# A nanobody against glycine cleavage system H protein

A loop glutamate stands out on the glycine cleavage system H protein of a Chloroflexota bacterium: both CDR1 and CDR2 of the starting nanobody converge on it. All structures here are computed models, and the binding outcomes are predictions drawn from them rather than measurements.

Target: MPNNPTDLKYSESHEWVKLDGGEATLGVTAYAVEHLGDMVYAEFPNPGTILNAGDVAGTLESVKAAADLFTPVGGTVIAKNDAVEGDPALLNRDPYGAWLLKLTLSDPSQLDKLMDAVTYDAYEASQ

Starting binder: QVQLVQSGGGLVQAGGSLRLSCAASVRITSFARMGWYRQAPGKQRELVADIGFTDSADYADSGKGRFTISRDNAKNTVYLQMNRLKPEDTAVYYCHAQSPFTPREDAWGQGTQVTVSS

The two are predicted to dock like this:
């Protein structure tokens, strides 16, 4: 059984994507959060921002490292999670519940390049 | 520091083939993606091809159907096979490894000249 949720798709930069109709929800995996450590800062683009697949979609900072959030899929930002910006430690407590951005998808076929949970478990172990 | 050591390249007649190699100082499975960019005089650096963990490859339109990217995890090496070369493919080719966490810290190779004579 996979260690990571089976209803998500995963990127090589450790973002997860949940598809819901024409809408994608983005977050970072438990592995990414464990790598970064205690989260102290998060900043995301405002609704209306247009992103291409692979674009920087925000900044995450922990006590030991800073990282960019990447969007694996292109689209227009329709929501950001203000609760995470106000309390970045939510990522440490529940990385799969602490969603970061919601987008309308510009090209749903971009999801075909993402990993399922079984493949992501193998990728994570190779890191 | 990650080191990317490029080999291959050189002068070739139009219609010929070259194979570029890029050896990493760490396991290549530690990167999100690896591949090549190229830069011709007076032009911006552009993606040529890259490859990820699942061997999923992306190609720029300029090389699609002529170029093949592959990797050998045991040798920590990525390869770009370039067939049916055209004078327009003349450029410096740079190996690139994308960091999975801090993309500002991507690694680049030293560059190799590819020259395609007519």
């Amino acid at each position: 059984m996979p260690n990571n949720p089976t209803d998500l798709k995963y990127s090589e930069s450790h973002e997860w994507v949940k598809l819901d109709g024409g809408e994608a929800t983005l977050g970072v995996t438990a592995y990414a959060v464990e790598h970064l450590g205690d989260m102290v800062y998060a900043e995301f683009p405002n609704p209306g921002t247009i992103l291409n697949a692979g674009d920087v979609a925000g900044t995450l900072e922990s006590v030991k490292a800073a990282a960019d959030l990447f969007t694996p899929v292109g689209g227009t930002v329709i929501a950001k999670n203000d609760a995470v910006e106000g309390d970045p430690a939510l990522l440490n407590r529940d990385p799969y519940g602490a969603w970061l951005l919601k987008l309308t998808l510009s090209d749903p076929s971009q999801l075909d390049k993402l990993m399922d949970a079984v493949t992501y478990d193998a990728y994570e172990a190779s890191q | 520091q990650v080191q990317l050591v490029q080999s291959g390249g050189g002068l070739v007649q139009a219609g010929g083939s070259l194979r570029l190699s890029c050896a990493a100082s760490v396991r290549i499975t530690s990167f999100a993606r690896m591949g090549w960019y190229r830069q011709a005089p007076g032009k911006q650096r552009e993606l040529v091809a890259d490859i990820g963990f699942t061997d999923s490859a992306d190609y720029a339109d300029s090389g699609k159907g002529r170029f093949t990217i592959s990797r050998d995890n045991a040798k920590n090496t990525v390869y770009l096979q370039m067939n049916r070369l055209k004078p327009e493919d003349t450029a410096v080719y740079y190996c690139h490894a994308q960091s999975p966490f801090t993309p500002r810290e991507d690694a680049w190779g030293q560059g190799t000249q590819v020259t395609v004579s007519s």

Numbering is sequential along each chain and follows no antibody scheme. The glutamate, target E12, meets binder A32, R33 and F53, while CDR3 lies against target H14, H35, D68 and F70. Each mutant is compared with the parent sequence, meaning the best design so far.

## The CDR3 loop

What does P103→R do beside target D68 and F70?

Prediction: The mutant outperforms the starting binder in silico. Proline simply rests against both residues. Arginine keeps the F70 contact and hydrogen-bonds to the backbone of target G54, while its own backbone and binder T102 bond to D68. These polar links probably explain the gain, and R103 is carried forward.

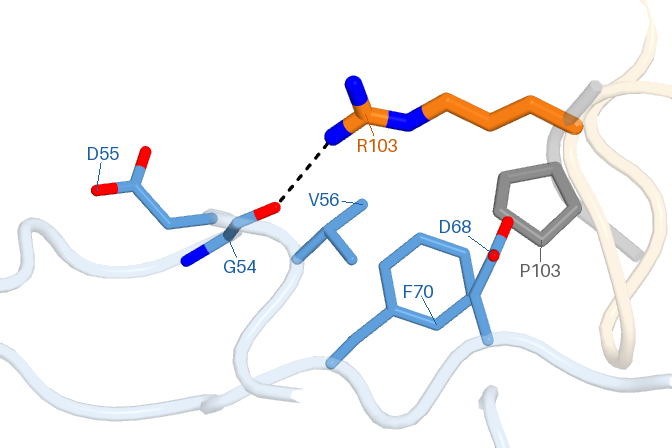
P103→R with target G54, D68 and F70, showing the old side chain in gray, the new in orange and target residues in blue. Only one of the repeated predictions is pictured each time, with dashes for its possible hydrogen bonds; the description keeps to bonds found in a majority of the models.

How does P100→T fare against target H14?

Prediction: The edit is predicted to be damaging and is dropped. Threonine touches H14 as proline does, and binder F101 adds a contact with target A67, so the contacts do not explain the decline.

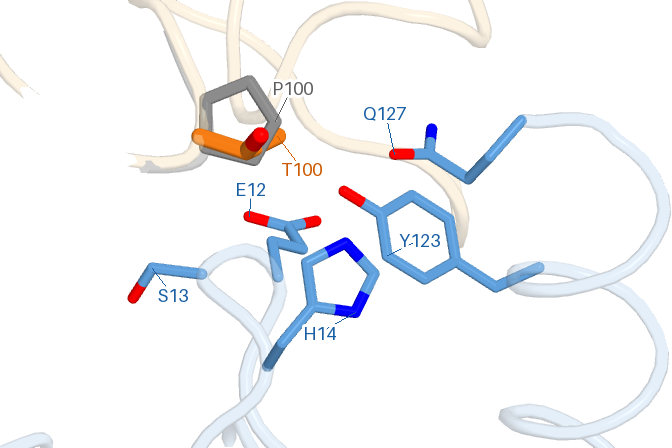
P100→T near target H14, Y123 and Q127.

What about P100→Q at the same position?

Prediction: Predicted binding is improved, and Q100 joins the parent sequence. Glutamine still lies against target H14 and now hydrogen-bonds to H14, Y123 and Q127, suggesting that its long amide suits this polar cluster. Elsewhere, binder T54 gains contact with target M115, and binder T29 loses a bond to the target S126 backbone.

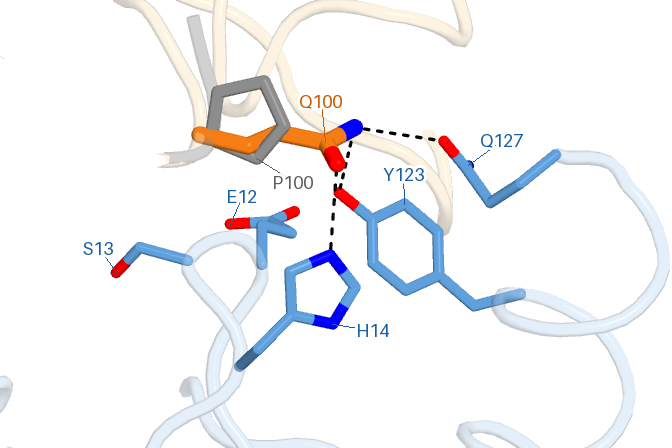
P100→Q near target H14, Y123 and Q127.

## The target's C-terminus and glutamate loop

What follows from R27→Y in CDR1?

Prediction: This mutant underperforms in silico, so R27 stays. Arginine hydrogen-bonds to the backbone of target S126 and Q127, whereas tyrosine finds no lasting partner. A flexible, positive side chain may better suit the chain's end.

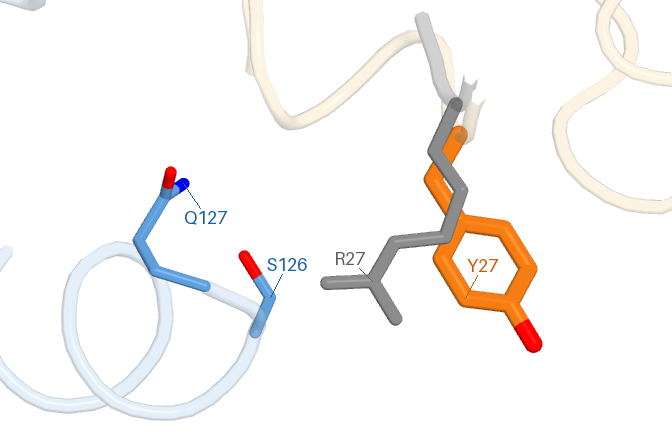
R27→Y beside target S126 and Q127.

What happens when R27→T is combined with F101→Q in CDR3?

Prediction: Predicted binding is greatly reduced, and neither edit is kept. The pair removes both the arginine that reaches the target's terminus and the ring lying against target H14, A32 and H35. The mutant cannot be placed reliably, and the blame cannot be divided.

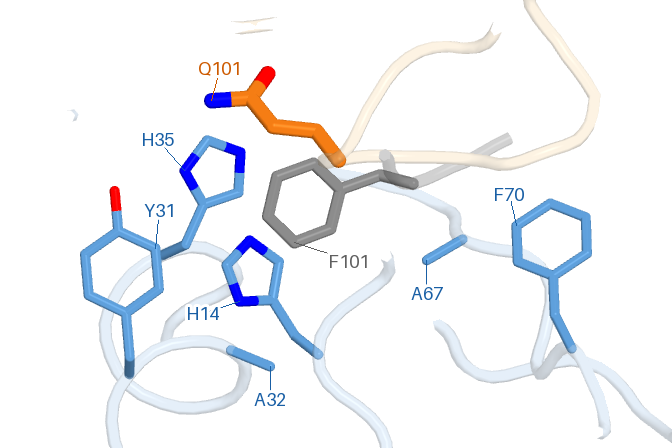
F101→Q overlaid on the parent's pose, with target H14, Y31, A32 and H35.

How does CDR2 respond to G52→D?

Prediction: The edit is predicted to be severely damaging, so G52 remains. Glycine only grazes target E12, and with aspartate no dependable complex emerges. Crowding or repulsion from E12 could be responsible.

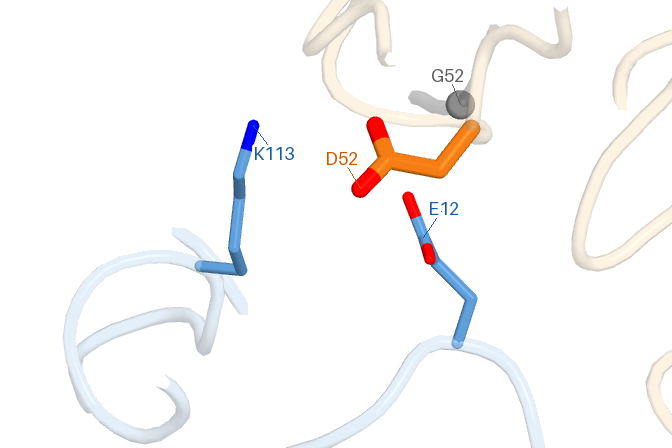
G52→D overlaid on the parent's pose, with target E12 and K113.

What is the effect of F31→W in CDR1?

Prediction: The mutant underperforms badly in silico and is discarded. Phenylalanine has only marginal contact with target Y123, yet tryptophan leaves the binding arrangement uncertain. Target contacts explain little here, though the larger ring might disturb the binder's own loop.

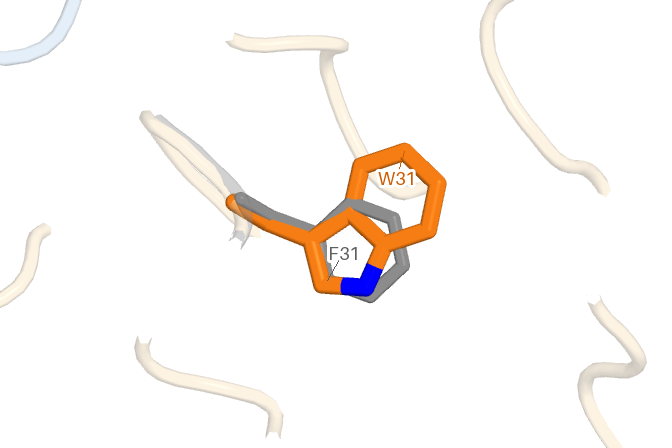
F31→W overlaid on the parent's pose, with no target residue near enough to draw.

Back in CDR3, what does Q100→S do?

Prediction: Predicted binding falls sharply, and Q100 is retained. Serine preserves the hydrogen bonds to target Y123 and Q127 but loses both bonding and packing with target H14. Reaching that histidine appears central to glutamine's advantage.

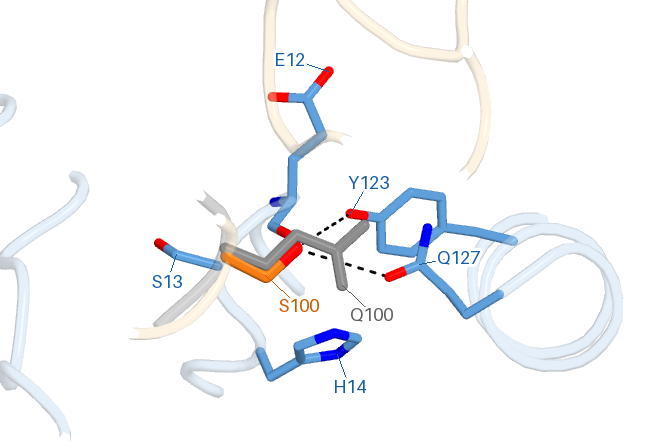
Q100→S near target H14, Y123 and Q127.

How does R33→K in CDR1 compare with the parent sequence?

Prediction: It is predicted to be highly damaging and is set aside. Arginine forms a salt bridge with target E12, while the lysine mutant has no trustworthy placement. Since both are positive, the reach and shape of arginine's guanidinium group probably matter.

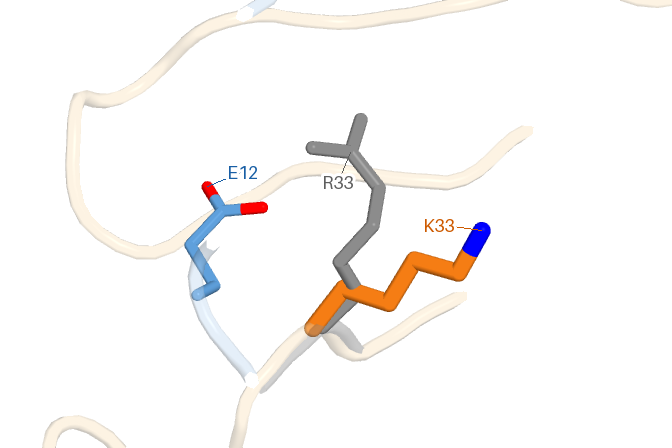
R33→K overlaid on the parent's pose, with target E12.

## Across the CDR1 and CDR3 surface

What comes of S99→G in CDR3?

Prediction: Modelled binding is much reduced, so S99 stays. Serine merely brushes target F70, which hardly explains why the mutant lacks a well-defined complex. Glycine may loosen the loop that presents binder Q100 and F101.

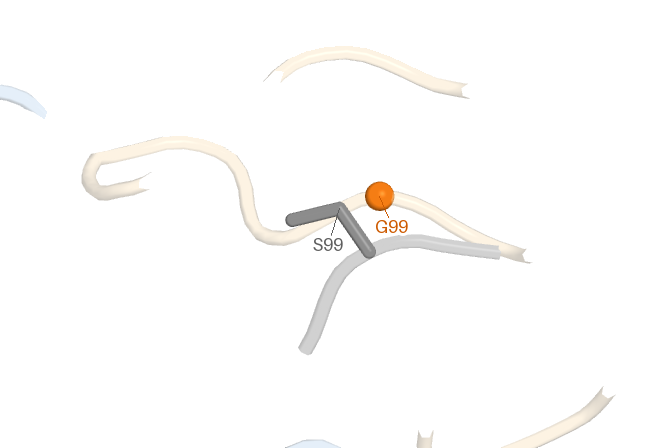
S99→G overlaid on the parent's pose, with no target residue near enough to draw.

How does S30→D play out in CDR1?

Prediction: The mutant underperforms in silico and is not kept. Either side chain only skims target Q127, and binder A32 gains contact with target S13. The contacts offer no clear cause, although an acid may be unwelcome near the target's terminal carboxylate.

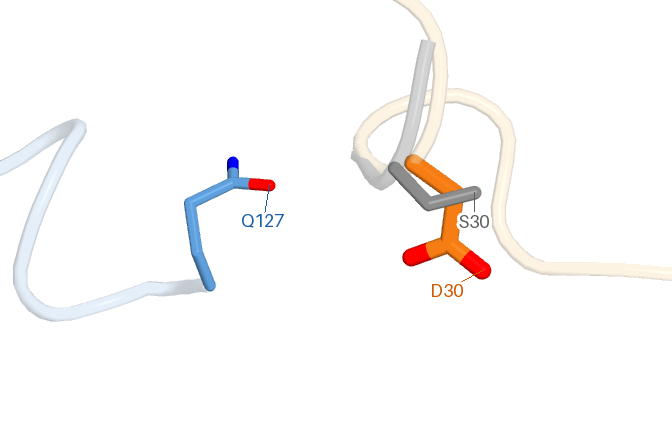
S30→D beside target Q127.

## CDR2 and its neighbouring loops

What results from R33→N in CDR1 together with S56→H in CDR2?

Prediction: The pair is predicted to be strongly damaging and is dropped. In the parent sequence, R33 pairs with target E12 and S56 grazes it; the mutant's orientation is unresolved. Losing the salt bridge is a plausible cause, given R33→K, but neither edit is isolated here.

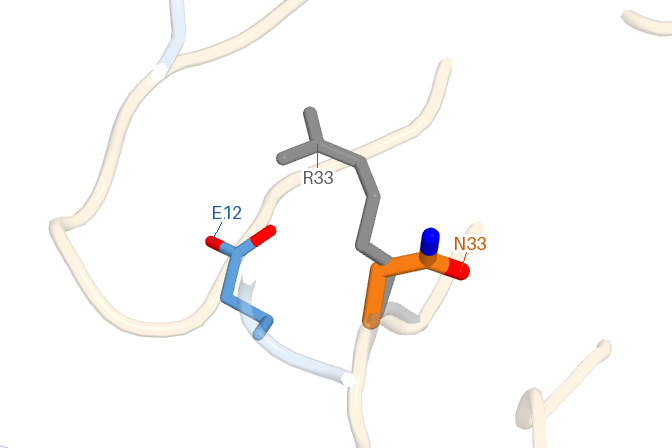
R33→N overlaid on the parent's pose, with target E12.

And S56→H together with F101→W in CDR3?

Prediction: The pair is predicted to be advantageous, and both edits are carried forward. Histidine settles against target K113, where serine only brushed E12. Tryptophan keeps phenylalanine's contacts with target H14, A32 and H35 and its backbone bond to D68, and also reaches target Y31. Broader packing may help, but neither edit can be credited alone.

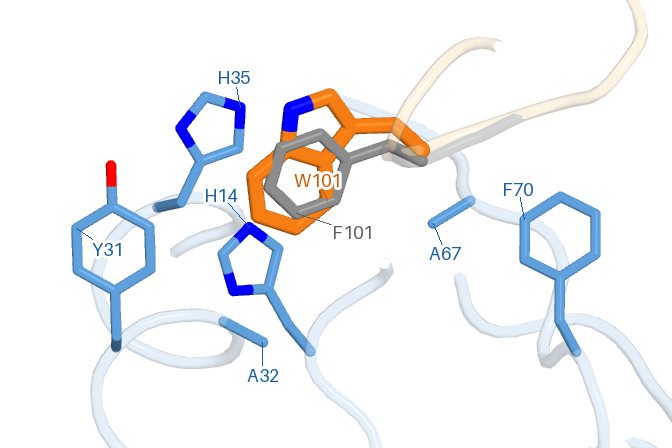
F101→W among target H14, Y31, A32 and H35.

What do G52→E and T54→K do jointly in CDR2?

Prediction: The mutant falls far behind in silico, leaving the parent sequence unchanged. No reliable complex is found. An acid again replaces the glycine near target E12, and lysine replaces the threonine resting on hydrophobic target M115. Either could be at fault.

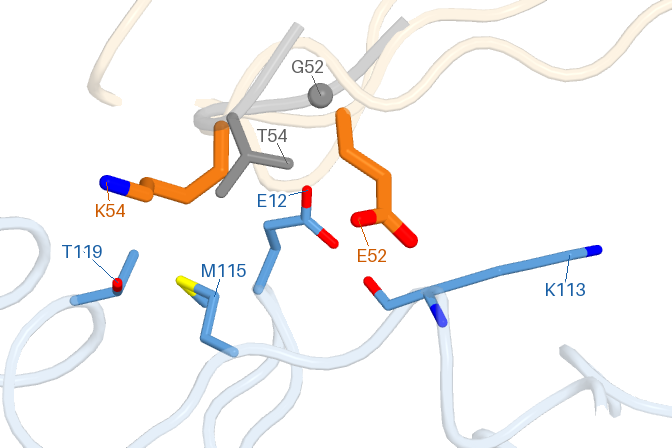
G52→E and T54→K overlaid on the parent's pose, with target E12, K113 and M115.

What difference does F53→Y make in CDR2?

Prediction: Predicted binding is steeply reduced, so F53 remains. Phenylalanine nestles against target T119, A122 and Y123, with its backbone bonded to E12. Tyrosine yields no convincing arrangement, perhaps because this patch lacks room or a partner for the hydroxyl.

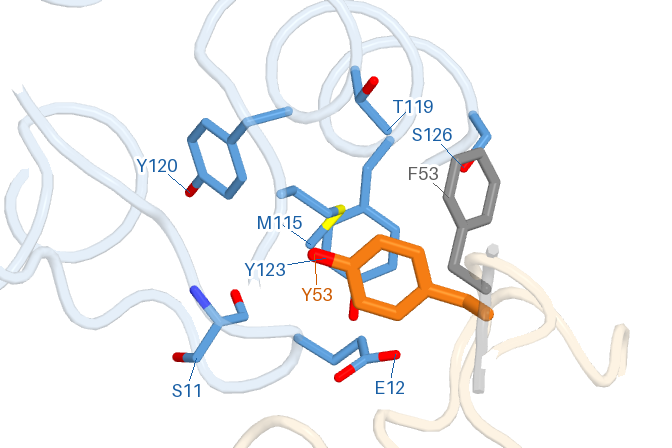
F53→Y overlaid on the parent's pose, with target E12, M115, T119 and Y123.

## The target's strand and loop contacts

Where does R104→S in CDR3 lead?

Prediction: The mutant outperforms the parent sequence in silico and replaces it. Arginine only skims target A66 and D68, and serine makes no persistent contact. Binder T102 trades its hydrogen bond to D68 for packing against target A67, and binder F53 gains target M115. The benefit may therefore be indirect, through how the loops sit.

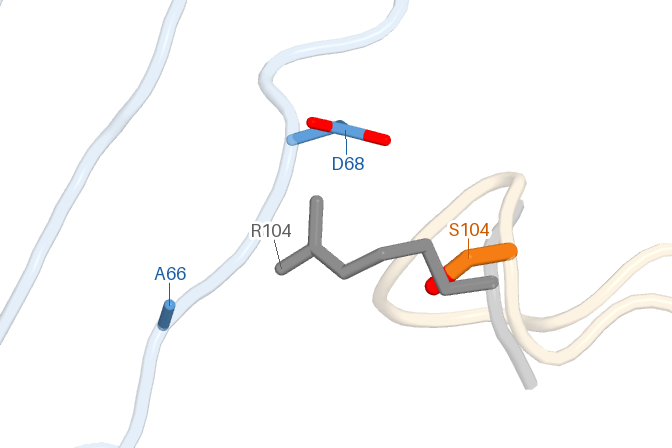
R104→S near target A66 and D68.

How does the binder's CDR1 edit A32→N fare?

Prediction: It is predicted to be very damaging, and alanine is retained. Both side chains touch target E12, but binder F53 loses target M115 and binder R103 loses its contact with target V56. The larger, polar asparagine may shift the binder enough to disturb distant packing.

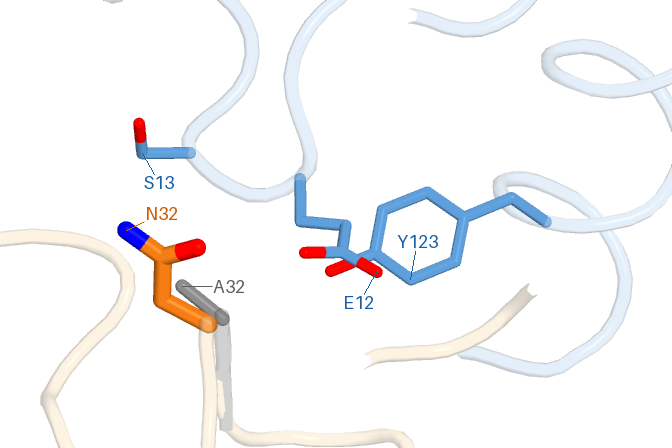
A32→N with target E12, S13 and Y123.

## The whole interface

The best design carries S56→H, P100→Q, F101→W, P103→R and R104→S. It far outperforms the starting binder in silico, and its interface is modelled with confidence.

Final binder: QVQLVQSGGGLVQAGGSLRLSCAASVRITSFARMGWYRQAPGKQRELVADIGFTDHADYADSGKGRFTISRDNAKNTVYLQMNRLKPEDTAVYYCHAQSQWTRSEDAWGQGTQVTVSS

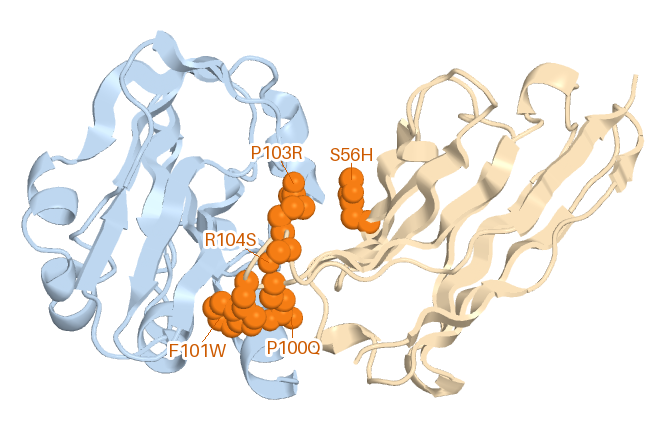
The final complex, with the target pale blue, the binder pale orange and side chains that differ from the start as orange spheres.

Around target E12, the predictions favor binder R33 for the salt bridge, with small residues at binder positions 32 and 52. They favor binder F53 against the target's C-terminal helix and R27 at its end. Binder T54 covers target M115, while binder H56 and the salt-bridging D58 meet target K113.

In CDR3, they favor glutamine at 100 to link target H14, Y123 and Q127, an aromatic ring at 101 beside target H35, and arginine at 103 to reach target G54. Serine is preferred to arginine at 104, and W101 and H56 are supported only as a pair.

The models argue against acids at binder positions 30 and 52, tryptophan at 31 and glycine at 99. Even the conservative edits R33→K and F53→Y are predicted to be very costly.